# Mutations in a nanobody directed at an HxlR family regulator

The target is an HxlR family DNA-binding transcriptional regulator from Actinomycetes.

Target sequence: MPHRELDVDSLRPYCPYYAAAMDMLGRRWAATVLRALLGGATRFSDIAGAVPGMTDKLLSQRLKDLEADGLVERSVQPTTPVRIEYRLTPKGAALGKVLLELNRWALEWVELPADR

Starting nanobody, numbered sequentially along the chain: EVQLVESGGGLVQPGGSLRLSCAASGFTFSVFDMSWVRQAPGKGLEWIGRIWDDGSTKYNPSLKSLVTISRDNSKNTLYLQMNSLRAEDTATYYCARGDLLGPPNPENELEYLDYWGQGTTVTVSS

Backbone model:
């Protein structure tokens, strides 16, 4: 391996904005829930169906977390019965390109376990 | 609710031009690739082309000289410009959304399309 000399001006090892973004996206299932919303899922049951293996309790918590982060908004539709919908805010939708590029990388590089 | 609504179809004379539109709603249009597909009466589906999120395109080689696909992400709208139309271009034209789950299959471009519009009919009459 070639030896590389490091100095303070050539490396920026910590970015607090990047770290904060990873705190938002790094919770289990958080980015996957956002991906379901990018695709048009809006109701709790639709989002749950798009993310197999996630419990309803965890989905409820992730949606609250994403709402608190300003990425998702919750609205009450005036229907009979009343319908709760979730959608991306402009801030959340802006992550779409990031999630798309992650998906592209994953398709190329991630190897899934032997199937079930 | 994901919706794709095509418009702009109609009757056009041979040699004419036509621009089709597809209004998208219910999803984040700007991150999805989109395709146009057509079906002539009594025939199978024929993929026309794809446009990616960044505006880059790929076309069916047999149609490449006749069509141009564009998008306006600010209006959630996909476009198909068709020129020098012939009777064999008579078909129902569909707008369809690319599936983010896998790369496009160059031997089956239709495989990655998960939502389809109802189509708009173009008739080229001599």

All structures and binding outcomes described here are computed rather than measured.

## CDR1 and the acidic position in CDR2

Design 1, combining Gly26 to Thr and Thr28 to Asn in CDR1 with Asp53 to Glu in CDR2, counts as a predicted loss for binding. In the starting nanobody, Gly26 grazes target Gly40, Thr28 packs against target Leu38 and shares a backbone hydrogen bond with it, and Asp53 forms salt bridges with target Lys97 and Arg104. The variant cannot be placed reliably, so no single mutation can be blamed. The starting nanobody remains the incumbent.

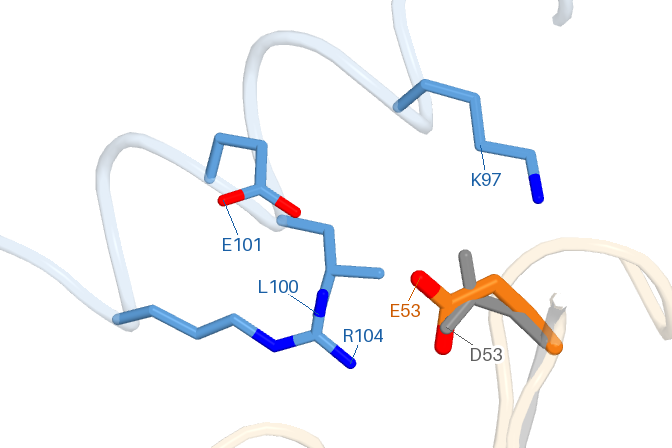
Asp53 to Glu, overlaid on the earlier pose, with the old side chain gray, the new one orange, and target Lys97, Leu100, Glu101 and Arg104 blue. These views use one predicted model apiece and draw its polar contacts as dashes; a bond that most other predictions lack is treated as absent in the text.

Design 2, with Asp53 to Glu and CDR3 Leu101 to Trp, is predicted to bind better than the incumbent. Binder Leu101 only brushes target Arg35 and Leu107, whereas the broad indole rests against target Thr32 and Arg35. Binder Glu53 keeps the bridge to target Arg104 but loses the one to Lys97 and approaches the like-charged target Glu101. Tryptophan therefore seems the likelier source of the gain, although it is not tested alone. Both mutations are kept.

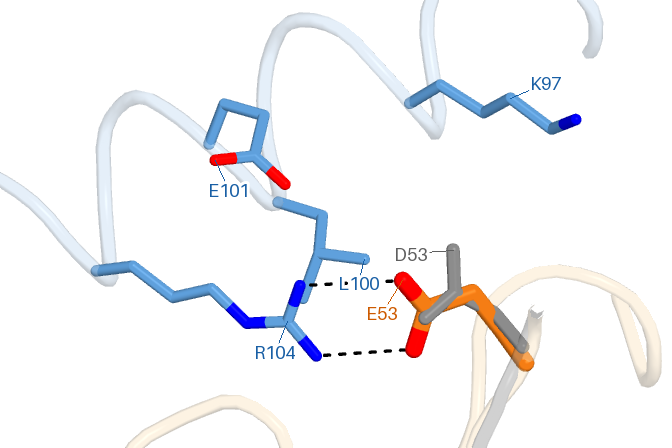
Asp53 to Glu beside target Lys97, Leu100, Glu101 and Arg104.

## CDR3 and neighboring loops against the target helices

Carrying Leu100 to Gln in CDR3, design 3 is improved in predicted binding and becomes the incumbent. The leucine lies against target Arg35, with backbone hydrogen bonds to target Arg35 and Asn103. Glutamine instead meets target Leu100 and hydrogen-bonds to target Arg104. Meanwhile, binder Trp101 leaves target Thr32 and gains target Leu38, Leu99 and Leu100, so part of the benefit may come from a more hydrophobic seat for the indole.

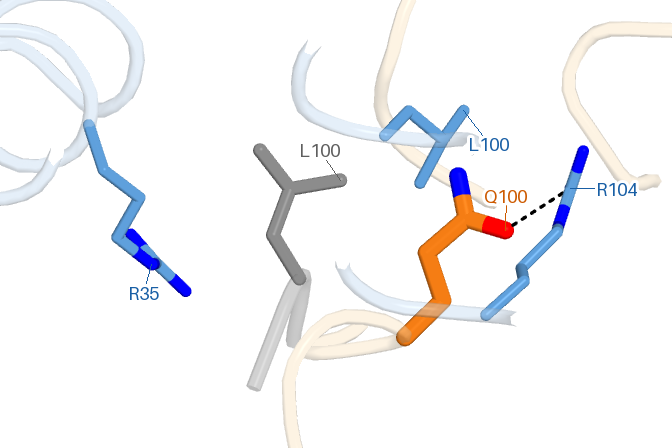
Binder Leu100 to Gln with target Arg35, Leu100 and Arg104.

Design 4 pairs Thr28 to Leu with Gly102 to Tyr and amounts to a heavy loss in predicted binding. In the incumbent, Thr28 holds target Leu38, while Gly102 in CDR3 skims target Leu107. Added bulk or lost glycine flexibility could disturb these loops, but no dependable pose emerges to show this. Neither mutation is kept.

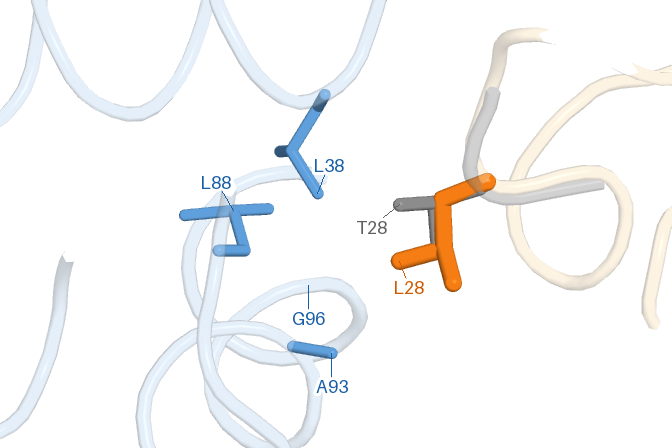
Thr28 to Leu with target Leu38, Leu88, Ala93 and Gly96.

Design 5 introduces Trp52 to Tyr, Glu53 to Tyr and Arg97 to His, and according to the prediction binds far worse than the incumbent. Binder Trp52 in CDR2 has only marginal contact with target Arg104, but Glu53 forms a salt bridge with it, and Arg97 in CDR3 hydrogen-bonds to the backbone of target Gly39. Removing the acid and shortening the donor plausibly sacrifices both links, though the variant's pose is uncertain. It is discarded.

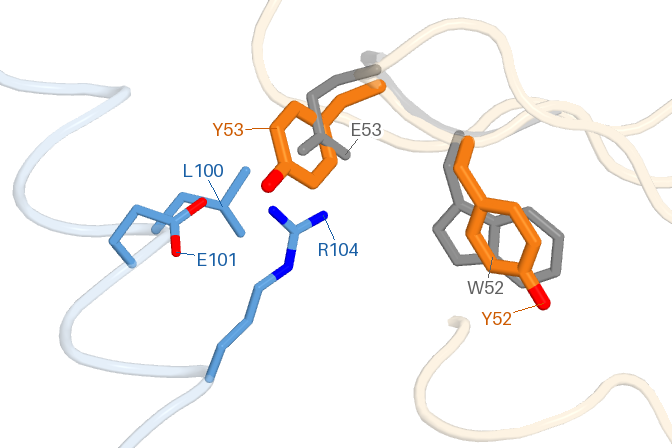
Glu53 to Tyr and Trp52 to Tyr, overlaid on the earlier pose, with target Leu100, Glu101 and Arg104.

With Val31 to Ile and Trp101 to Gly, design 6 is severely impaired in modelled binding and is dropped. In the incumbent, Val31 in CDR1 sits against target Gly96 and Lys97. Binder Trp101 packs among target Arg35, Leu38, Leu99, Leu100 and Asn103, and its backbone hydrogen-bonds to that asparagine. No reliable complex is obtained, but glycine has no side chain to replace this packing.

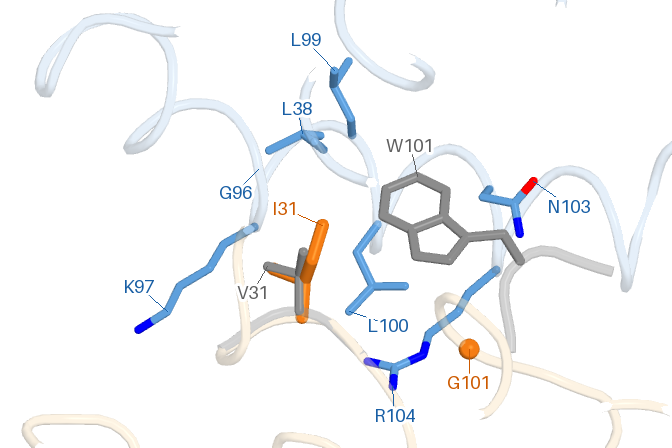
Trp101 to Gly and Val31 to Ile, overlaid on the earlier pose, with target residues including Leu38, Gly96, Lys97, Leu99 and Leu100.

Design 7, with Ser30 to Asp in CDR1 and Gly102 to Gln, rates as neutral for predicted binding. Binder Ser30 has no lasting contact, and the aspartate just reaches target Lys97. Binder Gln102 gives up glycine's faint contact with target Leu107, and Gln100 loses its hydrogen bond to target Arg104. These small changes may offset one another, and the incumbent stands.

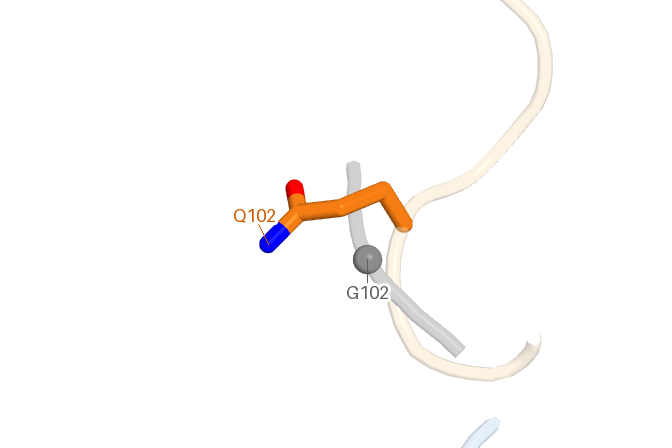
Gly102 to Gln, with no target residue near enough to be drawn.

Design 8, bearing Trp52 to Ser and Trp101 to Phe, is computed to bind far worse than the incumbent. Binder Ser52 loses only a glancing contact with target Arg104, but Phe101 retains just target Arg35 from the indole's partners. The pose shifts, and binder Gln100 no longer bonds to target Arg104. The smaller ring appears unable to fill the leucine-lined site, and the pair is rejected.

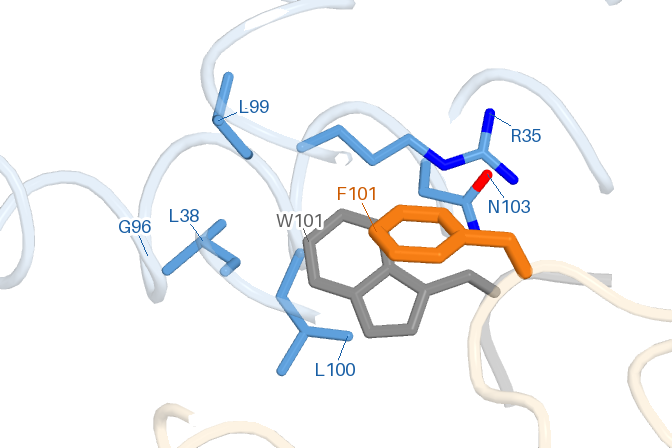
Trp101 to Phe with target Arg35, Leu38, Gly96, Leu99, Leu100 and Asn103.

Carrying Ser30 to Asp, Gln100 to Asn and Gly102 to Gln, design 9 shows improved predicted binding, and all three are kept. It differs from design 7 only by Asn100, which points to the shorter amide in this background. The contacts do not explain the gain: Asn100 trades glutamine's packing and hydrogen bond for light contact with target Leu100, Asn103 and Arg104. Binder Asp30 and Gln102 merely graze target Lys97 and Leu107, respectively.

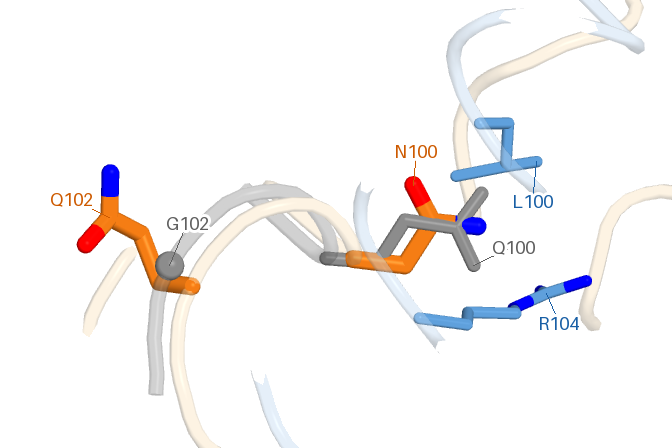
Gln100 to Asn and Gly102 to Gln with target Leu100 and Arg104.

## CDR2 and the target's basic patch

Design 10 combines Asp33 to Tyr in CDR1 with Glu53 to Asp, and is a predicted loss for binding. Binder Asp53 bridges both target Lys97 and Arg104, where glutamate bridges only the latter, but it does not pack against target Leu100. Binder Asp99 in CDR3 also loses a salt bridge to target Arg35. Neither residue at position 33 contacts the target steadily, so any effect there is probably indirect. The incumbent is retained.

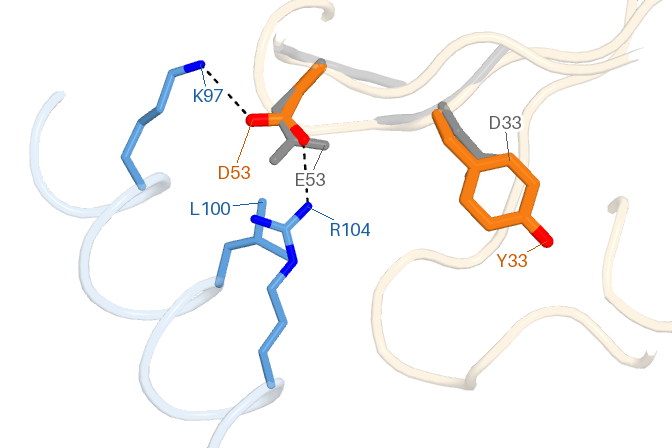
Glu53 to Asp and Asp33 to Tyr with target Lys97, Leu100 and Arg104.

Design 11, with Trp52 to Ser and CDR3 Glu111 to Tyr, is expected to bind better than the incumbent and replaces it. Serine drops the slight contact with target Arg104, and position 111 has no steady partner before or after, leaving the gain unexplained. The tolerance of Ser52 here does suggest that Phe101 is the main liability in design 8.

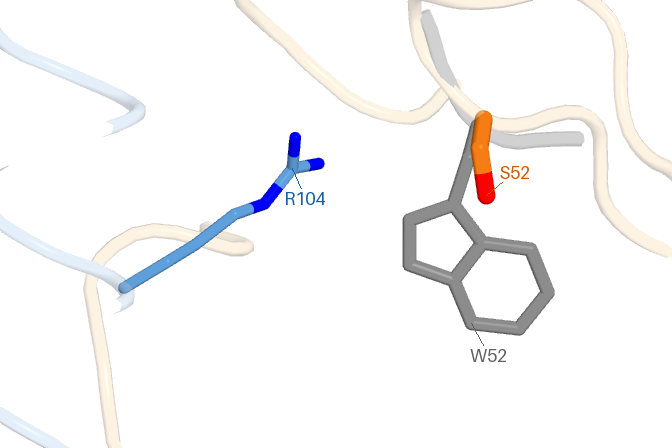
Trp52 to Ser near target Arg104.

With Glu53 to Asp and CDR3 Gly98 to Ile, design 12 is improved in computed binding and becomes the incumbent. Binder Asp53 bridges target Lys97 and Arg104, avoids target Glu101 and this time stays against target Leu100. Binder Asp30 adds a backbone hydrogen bond with target Lys97, while position 98 remains without stable contact. The shorter acid appears to suit this patch, but design 10 suggests that context matters, and Ile98 may contribute by shaping the loop.

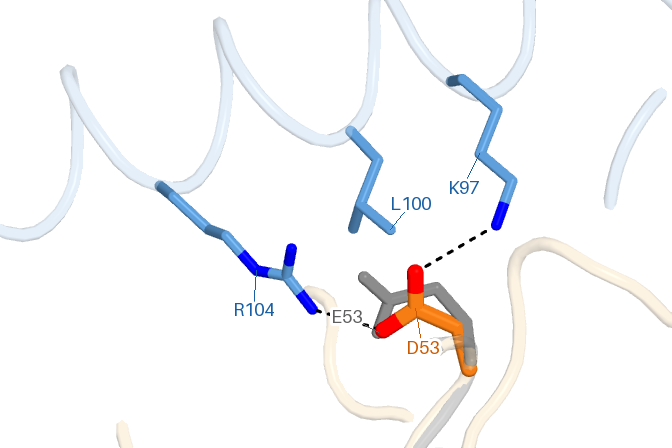
Glu53 to Asp with target Lys97, Leu100 and Arg104.

## The leucine-rich surface and its margins

Val31 to Ile, alone in design 13, counts as a loss for predicted binding and is not kept. Isoleucine preserves valine's contacts with target Gly96 and Lys97 and adds target Leu38. However, binder Asp30, Asp53 and Trp101 lose their packing against target Lys97, Leu100 and Leu38, respectively. One extra carbon seems to crowd its neighbors out of place.

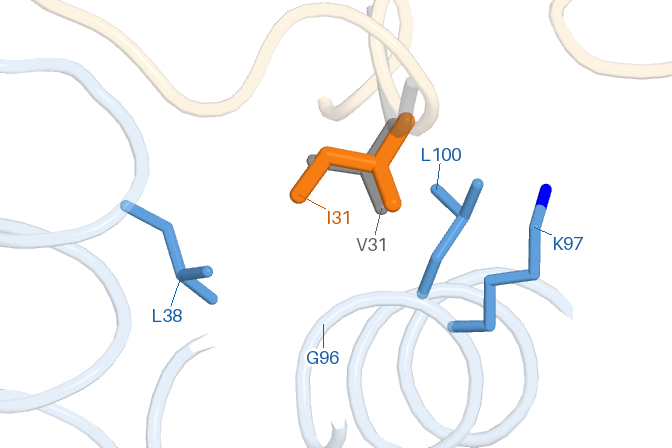
Val31 to Ile with target Leu38, Gly96, Lys97 and Leu100.

Design 14, with Pro103 to Tyr in CDR3, is predicted to bind about as well as the incumbent. Either ring lies against target Leu107, and the larger one finds no new partner, which may be why it adds nothing. Proline stays.

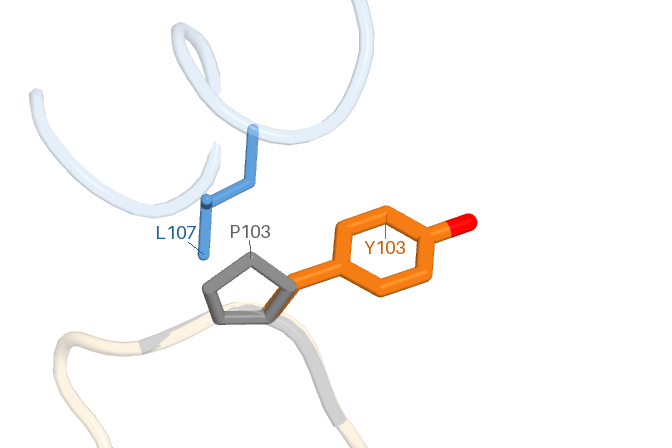
Pro103 to Tyr beside target Leu107.

Carrying Thr28 to Met and Trp101 to Tyr, design 15 is greatly impaired in predicted binding and is set aside. Binder Met28 keeps threonine's interactions with target Leu38 and adds target Ala93. Binder Tyr101 packs against and hydrogen-bonds to target Arg35 but leaves the three leucines, the likeliest cause of the decline. Elsewhere, binder Asp33 gains a salt bridge to target Arg104, and Asn100 a backbone hydrogen bond with target Asn103. Against that, binder Asp30 loses packing with target Lys97, and Phe32 and Asp99 lose their hold on target Arg35.

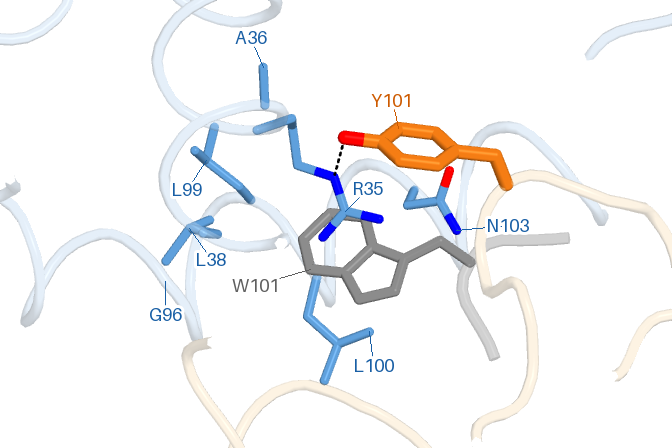
Trp101 to Tyr with target residues including Arg35, Leu38, Leu99, Leu100 and Asn103.

Trp101 to Val, the only mutation in design 16, is a large predicted loss for binding and is rejected. The variant has no trustworthy pose, but it isolates the importance of the tryptophan. Hydrophobicity alone seems insufficient, as valine is probably too short to span target Arg35, Asn103 and the leucines.

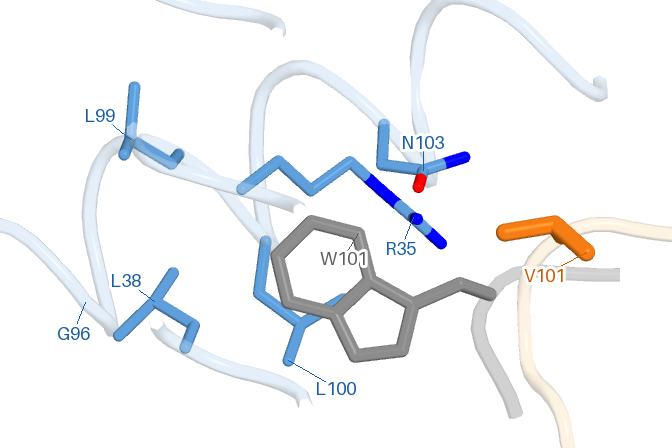
Trp101 to Val with target Arg35, Leu38, Gly96, Leu99, Leu100 and Asn103.

Design 17, with Ile98 to Asp and Tyr112 to Asn in CDR3, is modelled to bind much like the incumbent, which stands. Neither position engages the target steadily before or after mutation, consistent with their tolerance of such different chemistry.

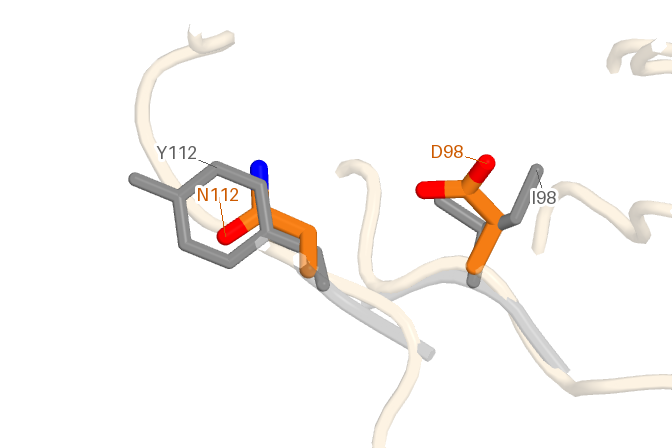
Ile98 to Asp and Tyr112 to Asn, with no target residue near enough to be drawn.

## The interface as a whole

Design 12 is the best overall and is predicted to bind far better than the starting nanobody, with a confidently modelled interface. It carries Ser30 to Asp, Trp52 to Ser, Gly98 to Ile, Leu100 to Asn, Leu101 to Trp, Gly102 to Gln and Glu111 to Tyr, with position 53 back at aspartate.

Final sequence: EVQLVESGGGLVQPGGSLRLSCAASGFTFDVFDMSWVRQAPGKGLEWIGRISDDGSTKYNPSLKSLVTISRDNSKNTLYLQMNSLRAEDTATYYCARIDNWQPPNPENELYYLDYWGQGTTVTVSS

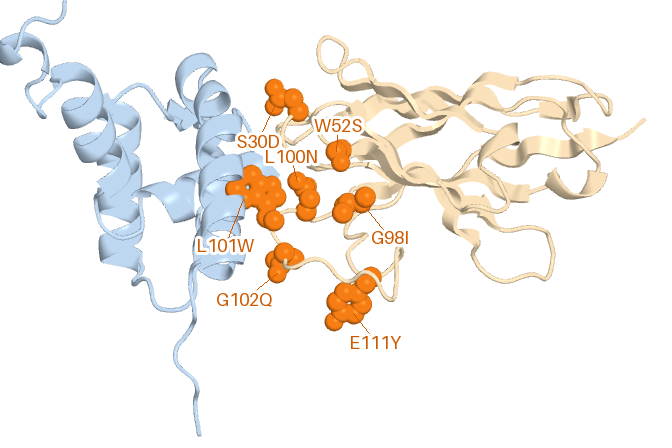
The final complex, with the target pale blue, the binder pale orange and side chains that differ from the start as orange spheres.

The predictions favor, above all, tryptophan at binder position 101, where a large, flat side chain covers target Leu38, Leu99 and Leu100 along with Arg35 and Asn103. Around it they favor acids facing the target's basic residues: binder Asp53 pairs with target Lys97 and Arg104, Asp99 pairs with target Arg35, and Asp30 lies against target Lys97. Glutamate is also workable at binder position 53, and a short amide does best among the residues tried at 100.

In CDR1, Phe27, Thr28 and Phe32 supply packing around target Leu38 and Gly39, and the compact Val31 fits against target Gly96 and Lys97. In CDR3, Arg97 provides a long hydrogen-bond donor to the target Gly39 backbone, and either proline or tyrosine at 103 covers target Leu107.

The predictions disfavor replacing binder Trp101, apparently even with another aromatic residue, and enlarging Val31. Designs that alter Thr28, or remove Arg97 along with the acid at 53, also fare poorly, though these mutations are never tested alone. An added contact is best avoided if it displaces the tryptophan from the target's leucines.